The target is a cupin type-2 domain-containing protein from Ornatilinea apprima, possibly a single domain of the full protein. The site is mostly loop, around positions 40–45, 62–63 and 77–81, with neighbouring strands supplying Glu58, Thr60, Val65 and Ile85.

Target sequence: MPADDTAKYATGKVVIGGQDGAENFVFRYFCVQPGGNSTMPDQHVHDHGIYFLHGKGEVTLNGVVYPVQARDMVYIAPNDVHGIINTGDEPLGFICVIPAKERLQEYLKLTGKSA

The starting antibody Fv: VH: EVQLVQSGAEVKKPGASVKVSCKASGYTFIDYNIYWVRQAPGQGLEWIGEIITIRGKANFNEKFKSRATLTVDTSTSTAYLELSSLRSEDTAVYYCARRSSDSYWGQGTLVTVSS VL: DIQMTQSPSSLSASVGDRVTITCKASQNVYNFLAWFQQKPGKAPKGLIYSADNLQSGVPSRFSGSGSGTDFTLTISSLQPEDFATYYCQQNRINPLTFGQGTKVEIK

Backbone model:
């Protein structure tokens, strides 16, 4: 399990989550400045859906690089080794949707996946 | 504990095919890709390709694309490498490995190609 | 393909020595860089992932550093069990590629 946050020039916040009474999912907003990146390489048992709001960049998934821009969506499957890199000149912003803590346990059980 | 256990050593004639198995245990098989590497005697490591276990789709190093086949049997948590049209330079130890940040490799399978 | 070049190809060292091995990538791999140890007749064993993260169960005398194209594996005080061949691997872009290896031998 990775111990250190390897993100560079990145900020994030929960925009919908437990503080709103959401029991099933969490929406997080991340903003990566030019030349920056998300935590990478990253890998975990939960999946996430990513929706890009602004900017341009790349998503790396298991050795394949996908260019991304505003209005693109990306699914990151459980345990995909991934990273999100800002290759543009403006901030790269995206929404990341993950299961809420309580539902992650239930989701893993239902799908036969381990934590 | 995570384990990858490979089939036993093989001796083949030039022009034949070989199929090496890699049985995974200790984790959910379809959550991680499996890649294959070979090492000729006294030589370094060479990546052959990778299979996306959940989808059964493979990607190859161009060097092997015409002769290599990667498959999986999800019911037995087993990955397979088949290499056809064998030549003497294909003599090597063949390893399977889980595509993940932490490293797990099979014990290796020696394939000897001789007349 | 991304070429990985290790230096040196071999070295002789004594128990207790500080050993440094370098790895250069032909293009930016960010921190998608792993280090492996291999003993004769054995599968490679992971040491370092993501350039500088120690894999579980690996002694703290091993460390990794670098990013982008230039990477270093350091063994702070060489032990008898550390005589082996060491490989770097980039895992940013397929095909995954390995350095040529560095053999560390007893002096």
């Amino acid at each position: 399990m990775p111990a250190d946050d390897t993100a560079k020039y990145a900020t994030g916040k929960v925009v919908i989550g437990g503080q709103d009474g959401a029991e099933n999912f969490v929406f997080r907003y991340f903003c990566v400045q030019p030349g920056g990146n998300s935590t990478m390489p990253d890998q975990h048992v939960h999946d996430h859906g990513i929706y890009f709001l602004h900017g341009k960049g790349e998503v790396t998934l298991n050795g394949v690089v996908y260019p991304v821009q505003a209005r693109d969506m990306v699914y990151i499957a459980p345990n995909d080794v991934h990273g999100i890199i800002n290759t543009g000149d403006e901030p790269l912003g995206f929404i990341c949707v993950i299961p809420a803590k309580e539902r992650l346990q239930e989701y893993l059980k239902l799908t036969g996946k381990s934590a | 504990e995570v384990q990858l256990v490979q089939s036993g050593a093989e001796v083949k004639k030039p022009g034949a095919s070989v199929k090496v198995s890699c049985k995974a245990s200790g984790y959910t098989f379809i959550d991680y890709n499996i890649y294959w590497v070979r090492q000729a005697p006294g030589q370094g490591l060479e990546w052959i390709g990778e299979i996306i276990t959940i989808r059964g789709k493979a990607n190859f190093n161009e060097k092997f694309k015409s002769r290599a086949t990667l498959t999986v049997d999800t019911s037995t948590s087993t990955a397979y490498l088949e290499l056809s049209s064998l030549r003497s330079e294909d003599t090597a130890v063949y390893y399977c490995a889980r595509r993940s940040s932490d490293s797990y490799w099979g014990q290796g399978t020696l394939v000897t190609v001789s007349s | 393909d991304i070429q990985m070049t290790q230096s040196p190809s071999s070295l002789s060292a004594s128990v207790g020595d500080r050993v440094t091995i370098t790895c250069k990538a032909s293009q930016n791999v960010y921190n998608f860089l792993a280090w492996f140890q291999q003993k004769p007749g054995k599968a490679p064993k992971g040491l370092i992932y993501s350039a500088d993260n120690l894999q579980s169960g690996v002694p703290s005398r091993f460390s990794g550093s670098g990013s982008g194209t230039d990477f270093t594996l350091t063994i702070s005080s060489l032990q008898p069990e550390d005589f082996a061949t060491y490989y770097c691997q980039q895992n940013r872009i397929n095909p995954l590629t390995f350095g040529q290896g560095t053999k560390v031998e007893i002096k």

Residues are numbered sequentially along each chain, and those without a heavy-chain or light-chain label belong to the target. All structures and effects described here come from computation, not experiment.

At the start, the light chain covers Met40, Pro41 and the strands, while the heavy chain reaches Gln43, Asn62, Asn79 and Lys113. This design is the first lead, and each variant is made from the lead of the moment.

With lysine in place of heavy-chain Asn33, in CDR-H1, affinity is estimated to be lower than that of the current lead. The asparagine only grazes Asn62, yet the variant cannot be placed reliably on the target. A long, charged side chain may be hard to accommodate here.

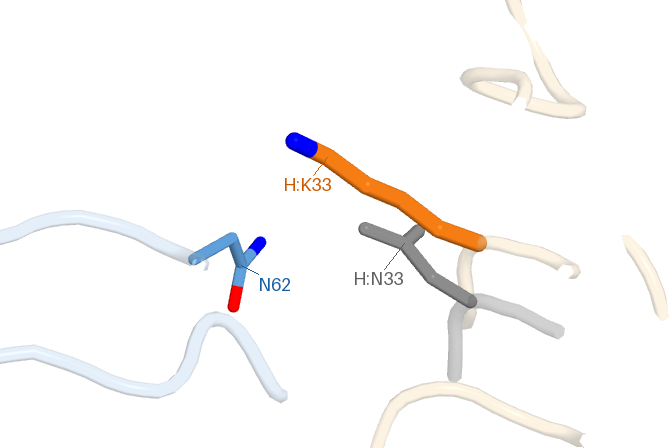
Lysine in place of heavy-chain Asn33 near Asn62, with the old side chain gray, the new one orange and target residues blue. Dashes in these pictures mark polar contacts in a single prediction; only those that persist from model to model count as bonds in the text.

Tyrosine in place of light-chain Ile93, in CDR-L3, greatly strengthens the predicted association. Either side chain rests against Val65, but the pose shifts. The backbones of heavy-chain Ile30 and Asp31 now hydrogen-bond to Asn79, and the latter also to Gln43, while heavy-chain Tyr32 leaves Asn79 and heavy-chain Arg99 loses its bond to Asn62. The gain may owe as much to this reseating as to the ring itself. This variant becomes the current lead.

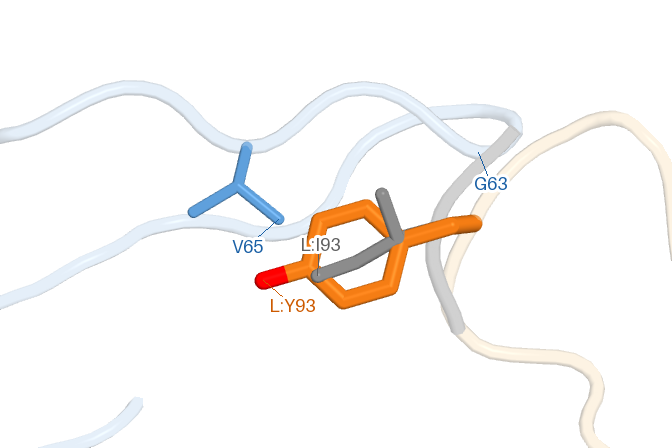
Tyrosine in place of light-chain Ile93, with Gly63 and Val65.

Put phenylalanine in place of light-chain Asn31, in CDR-L1, and the hold on the target is expected to loosen sharply. The asparagine lies against Met40 and hydrogen-bonds to its backbone. A phenyl ring cannot make that bond, and no dependable binding mode emerges.

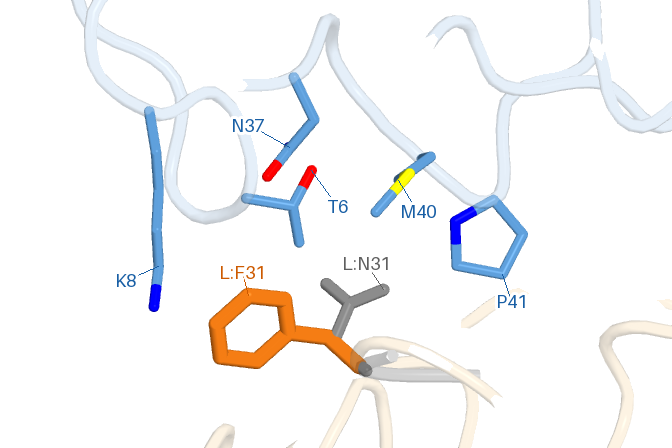
Phenylalanine in place of light-chain Asn31, laid onto the earlier pose near Asn37, Met40 and Pro41.

With valine in place of light-chain Tyr93, modelled binding is much weaker than for the current lead. Valine only brushes Gly63 and Val65, apparently too short to fill the tyrosine's space. Contacts rearrange elsewhere too: light-chain Phe32 gains Ile85 but loses Pro41, and the hydrogen bond to Gln43 passes from heavy-chain Asp31 to heavy-chain Arg99.

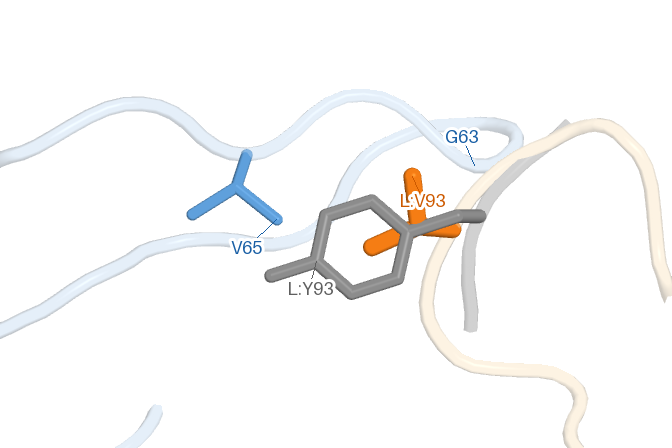
Valine in place of light-chain Tyr93, with Gly63 and Val65.

With glutamine in place of light-chain Tyr93, the computed association seems to deteriorate badly. The model gives no trustworthy pose. Glutamine has length, but its flexible, polar side chain is probably a poor substitute for a ring against the nonpolar Val65.

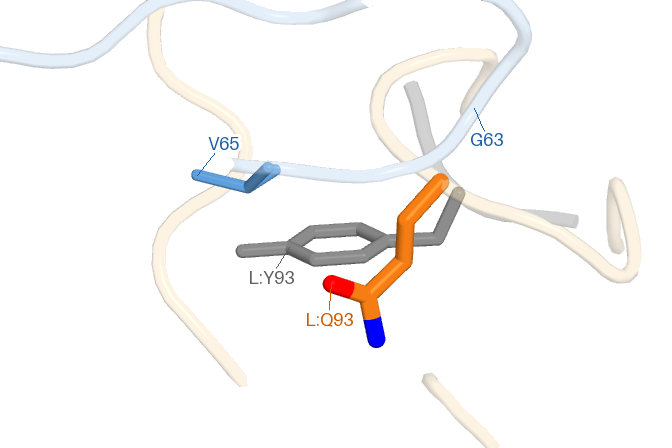
Glutamine in place of light-chain Tyr93, with Gly63 and Val65.

Valine in place of light-chain Asn31 gives an estimated affinity far below that of the current lead. It still touches Met40 but cannot hydrogen-bond to its backbone, and new contacts elsewhere with Gln43 and Thr6 do not compensate. Together with the phenylalanine result, this suggests that the polar bond matters more than hydrophobic contact here.

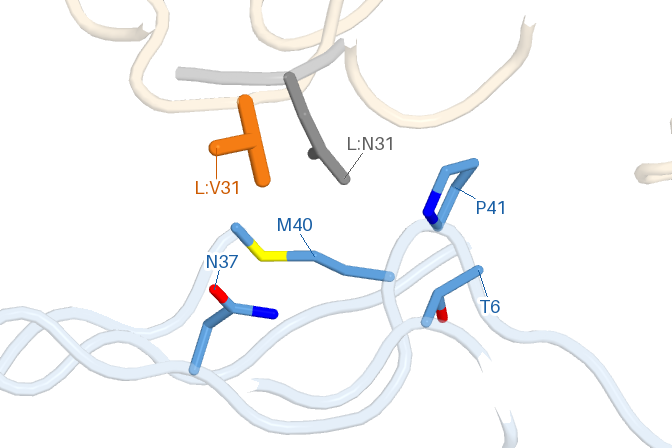
Valine in place of light-chain Asn31, with Thr6, Asn37, Met40 and Pro41.

Phenylalanine in place of light-chain Arg92, in CDR-L3, greatly weakens the predicted association. In the current lead, the arginine forms a salt bridge with Glu58, hydrogen-bonds to Thr60 and lies against Val65. The ring meets Thr60, Val65 and Ile85 but gives up the polar interactions, which appear to be worth more than the added packing.

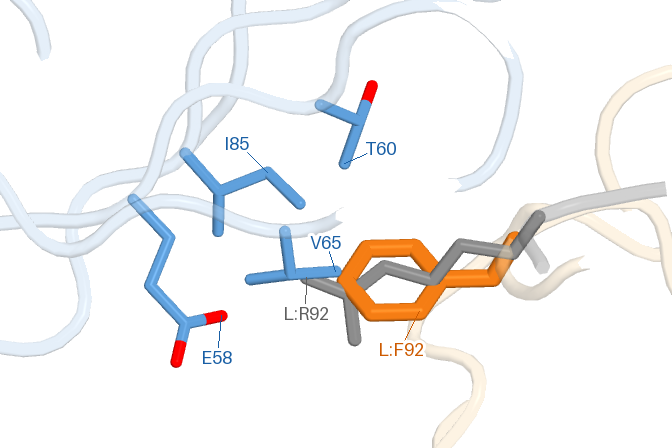
Phenylalanine in place of light-chain Arg92, with Glu58, Thr60, Val65 and Ile85.

Provided histidine is present in place of light-chain Asn94, also in CDR-L3, the hold is expected to tighten. Histidine keeps the asparagine's hydrogen bond to the Asn62 backbone, its main-chain pairing with Gly63 and its packing there. It also leans against Asn62, a plausible source of the gain. This variant becomes the current lead.

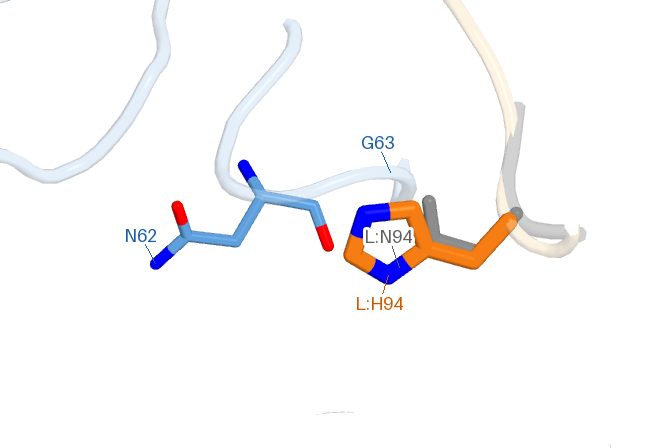
Histidine in place of light-chain Asn94, with Asn62 and Gly63.

With methionine in place of light-chain Phe32, in CDR-L1, modelled binding is weaker than for the current lead. Phenylalanine spans Met40, Pro41 and Thr60, whereas methionine misses Thr60. The neighbours suffer as well: light-chain Asn31 lets go of Met40, and light-chain Arg92 loses its hydrogen bond to Thr60.

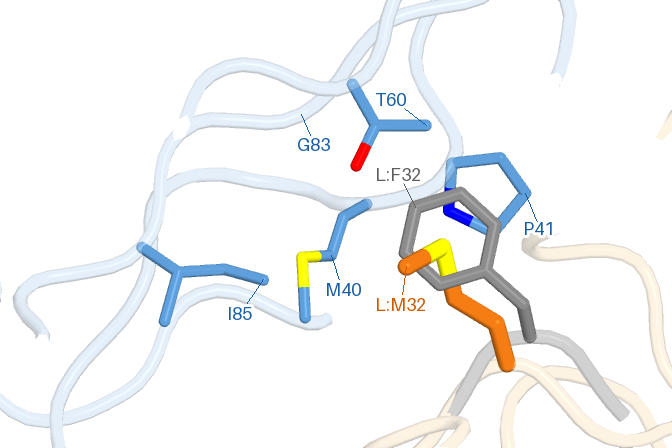
Methionine in place of light-chain Phe32, with Met40, Pro41 and Thr60.

With serine in place of heavy-chain Asn33, the computed association seems to deteriorate severely. In the current lead, this asparagine hydrogen-bonds to the backbone of Asn79. Serine is polar but perhaps too short to reach, and the variant finds no convincing position.

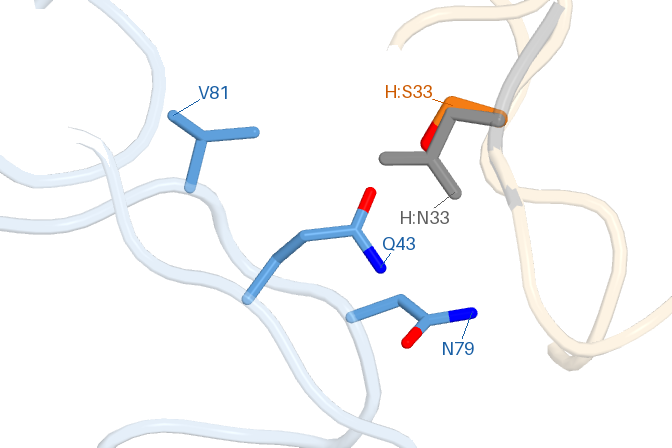
Serine in place of heavy-chain Asn33, laid onto the earlier pose near Gln43, Asn79 and Val81.

With asparagine in place of heavy-chain Ile54, in CDR-H2, affinity is estimated to fall far below that of the current lead. The isoleucine nestles against Val45, Pro78 and Asn79, a largely nonpolar patch that an amide would probably cover poorly. The variant's placement is uncertain.

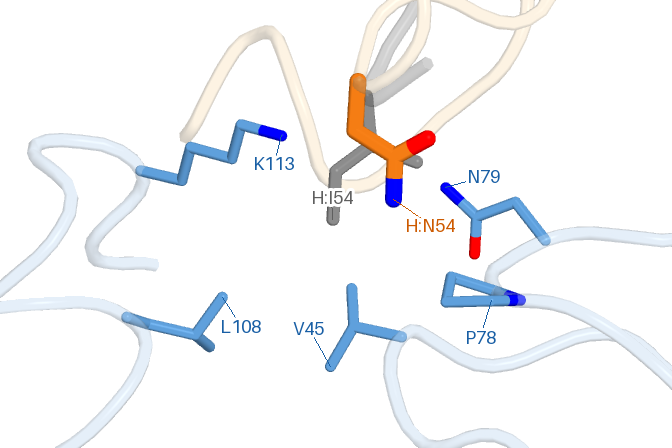
Asparagine in place of heavy-chain Ile54, laid onto the earlier pose near Val45, Pro78 and Asn79.

Tyrosine in place of heavy-chain Asn33 greatly weakens the predicted association. No reliable complex is obtained. The ring is presumably too bulky to sit where the small amide meets the Asn79 backbone.

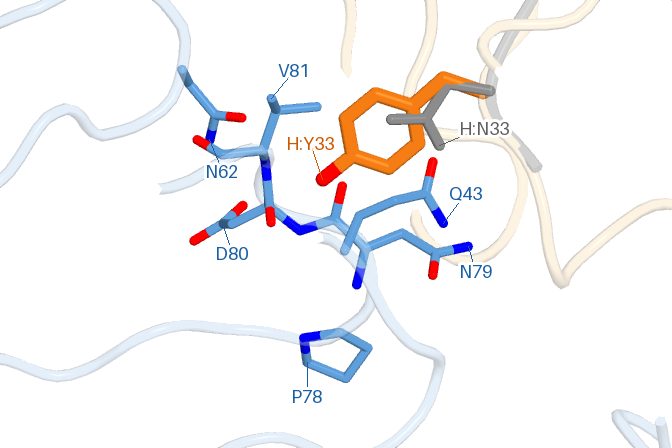
Tyrosine in place of heavy-chain Asn33, laid onto the earlier pose near Gln43, Asn79 and Val81.

Put leucine in place of light-chain Phe32, and the hold is expected to loosen. Like methionine, it keeps Met40 and Pro41 but misses Thr60, and the same contacts of light-chain Asn31 and Arg92 disappear. Hydrophobicity alone seems insufficient, and a flat ring may help keep those neighbours in position.

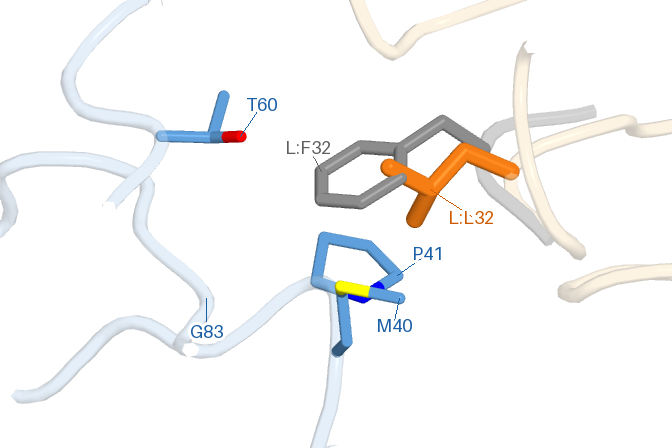
Leucine in place of light-chain Phe32, with Met40, Pro41, Thr60 and Gly83.

With proline in place of light-chain Tyr93, modelled binding is much weaker than for the current lead. The variant has no well-defined pose. Proline removes the aromatic surface facing Val65 and may also distort the loop between light-chain Arg92 and His94, both of which engage the target.

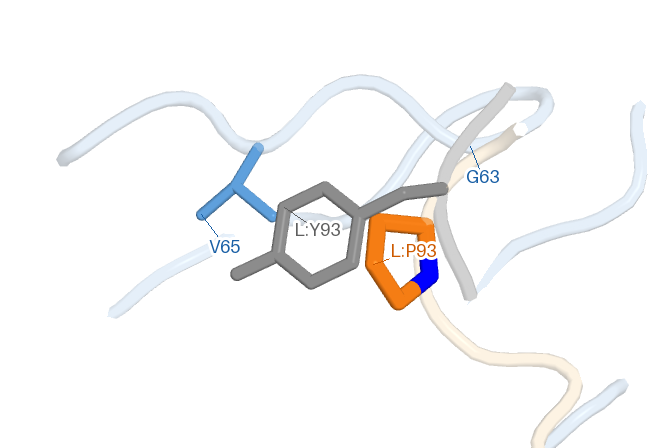
Proline in place of light-chain Tyr93, with Gly63 and Val65.

With aspartate in place of heavy-chain Ile52, in CDR-H2, the computed association seems to deteriorate sharply. The isoleucine sits against Asn79, while the variant cannot be positioned with any certainty. Burying a carboxylate here, close to the acidic Asp80, is probably costly.

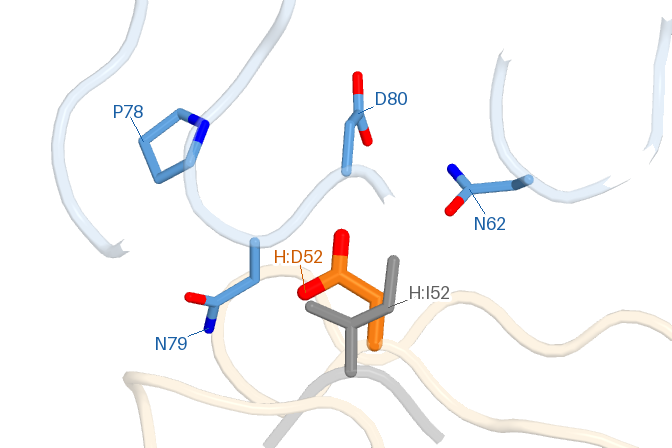
Aspartate in place of heavy-chain Ile52, with Asn62, Pro78, Asn79 and Asp80.

Threonine in place of heavy-chain Asn33 gives an estimated affinity far below that of the current lead, again without a dependable pose. Its hydroxyl may not reach the Asn79 backbone. Longer, bulkier and shorter replacements have all fared worse, suggesting a need for asparagine's particular size and bonding geometry.

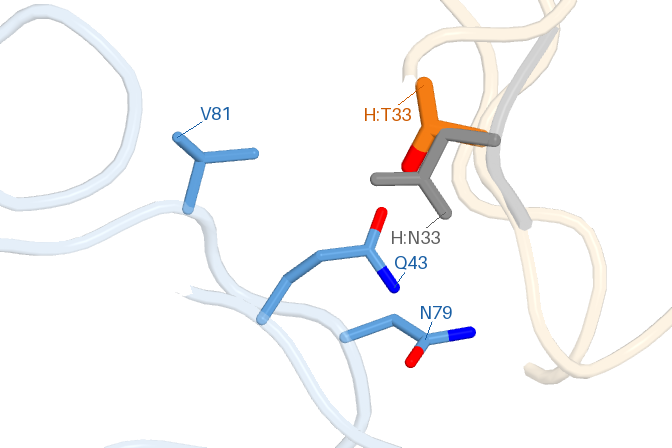
Threonine in place of heavy-chain Asn33, laid onto the earlier pose near Gln43, Asn79 and Val81.

Tryptophan in place of light-chain Phe32 strengthens the predicted association. The indole retains Met40, Pro41 and Thr60 and extends to Val81, His82 and Gly83. Glycine has no side chain, which probably leaves room for the broader ring to lie against the strand. This variant becomes the current lead.

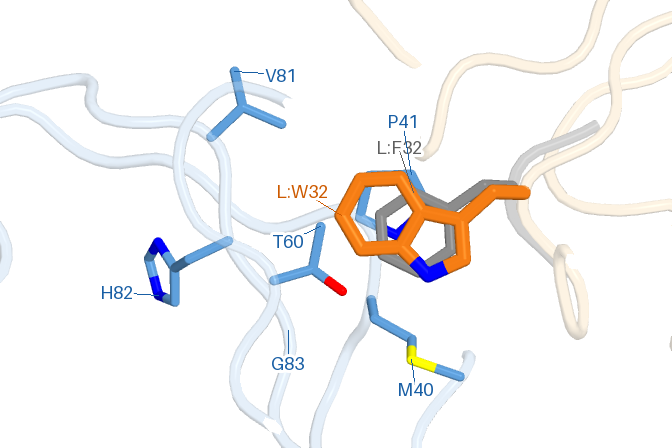
Tryptophan in place of light-chain Phe32, with Met40, Pro41, Thr60, Val81, His82 and Gly83.

With asparagine back in place of light-chain His94, the hold is expected to stay about the same. The hydrogen bonds to Asn62 and Gly63 survive, though the packing against Asn62 goes. Elsewhere, heavy-chain Ile54 gains contact with Lys113 and heavy-chain Arg55 stops leaning on Pro78. The contacts do not explain why histidine's earlier advantage fades now that the tryptophan is present. The current lead keeps its histidine.

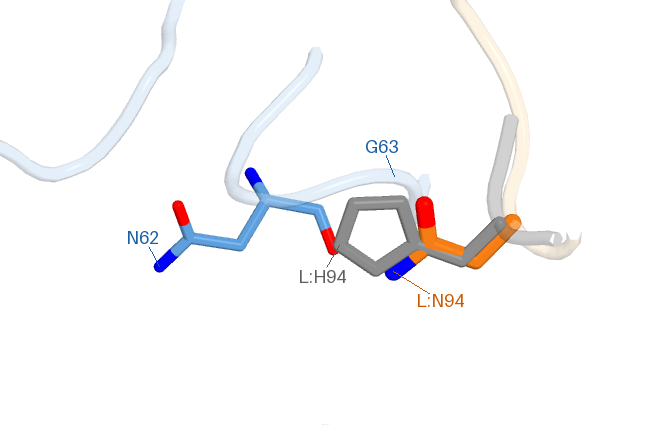
Asparagine in place of light-chain His94, with Asn62 and Gly63.

The best design overall carries light-chain Trp32, Tyr93 and His94, with the heavy chain unchanged. It is predicted to bind far better than the starting design, and its interface is modelled with confidence.

Its sequence: VH: EVQLVQSGAEVKKPGASVKVSCKASGYTFIDYNIYWVRQAPGQGLEWIGEIITIRGKANFNEKFKSRATLTVDTSTSTAYLELSSLRSEDTAVYYCARRSSDSYWGQGTLVTVSS VL: DIQMTQSPSSLSASVGDRVTITCKASQNVYNWLAWFQQKPGKAPKGLIYSADNLQSGVPSRFSGSGSGTDFTLTISSLQPEDFATYYCQQNRYHPLTFGQGTKVEIK

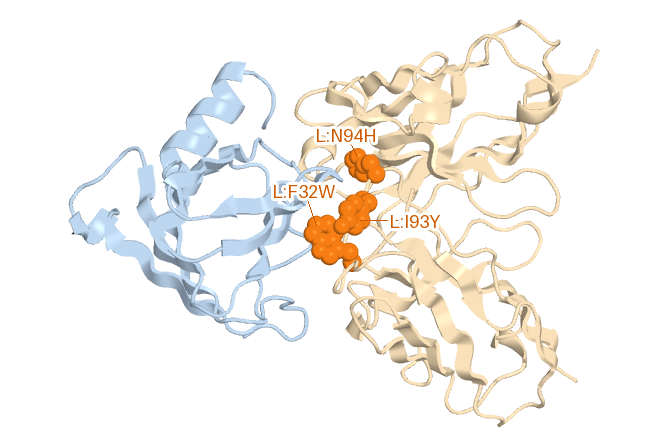
The final complex, with the target pale blue, the binder pale orange and the side chains that differ from the start as orange spheres.

For this target, the predictions favor large aromatics at two light-chain positions: tryptophan at 32, spanning Met40, Pro41, Thr60 and residues 81–83, and tyrosine at 93, against Val65. Around them, they favor specific polar partners: light-chain Asn31 for the Met40 backbone, light-chain Arg92 for Glu58 and Thr60, and histidine or asparagine at light-chain 94 for the backbone of Asn62 and Gly63.

The heavy chain surrounds Asn79, and the predictions favor keeping heavy-chain Asn33 bonded to its backbone, with the nonpolar heavy-chain Ile52 and Ile54 alongside. The backbone bonds of heavy-chain Ile30 and Asp31, and the salt bridge from heavy-chain Arg55 to Asp80, complete this side, though no mutation tests them directly.

The changes to avoid, by these predictions, are non-aromatic side chains at light-chain 32 or 93, hydrophobic ones at light-chain 31 or 92, polar or charged ones at heavy-chain 52 or 54, and even modest departures from asparagine at heavy-chain 33.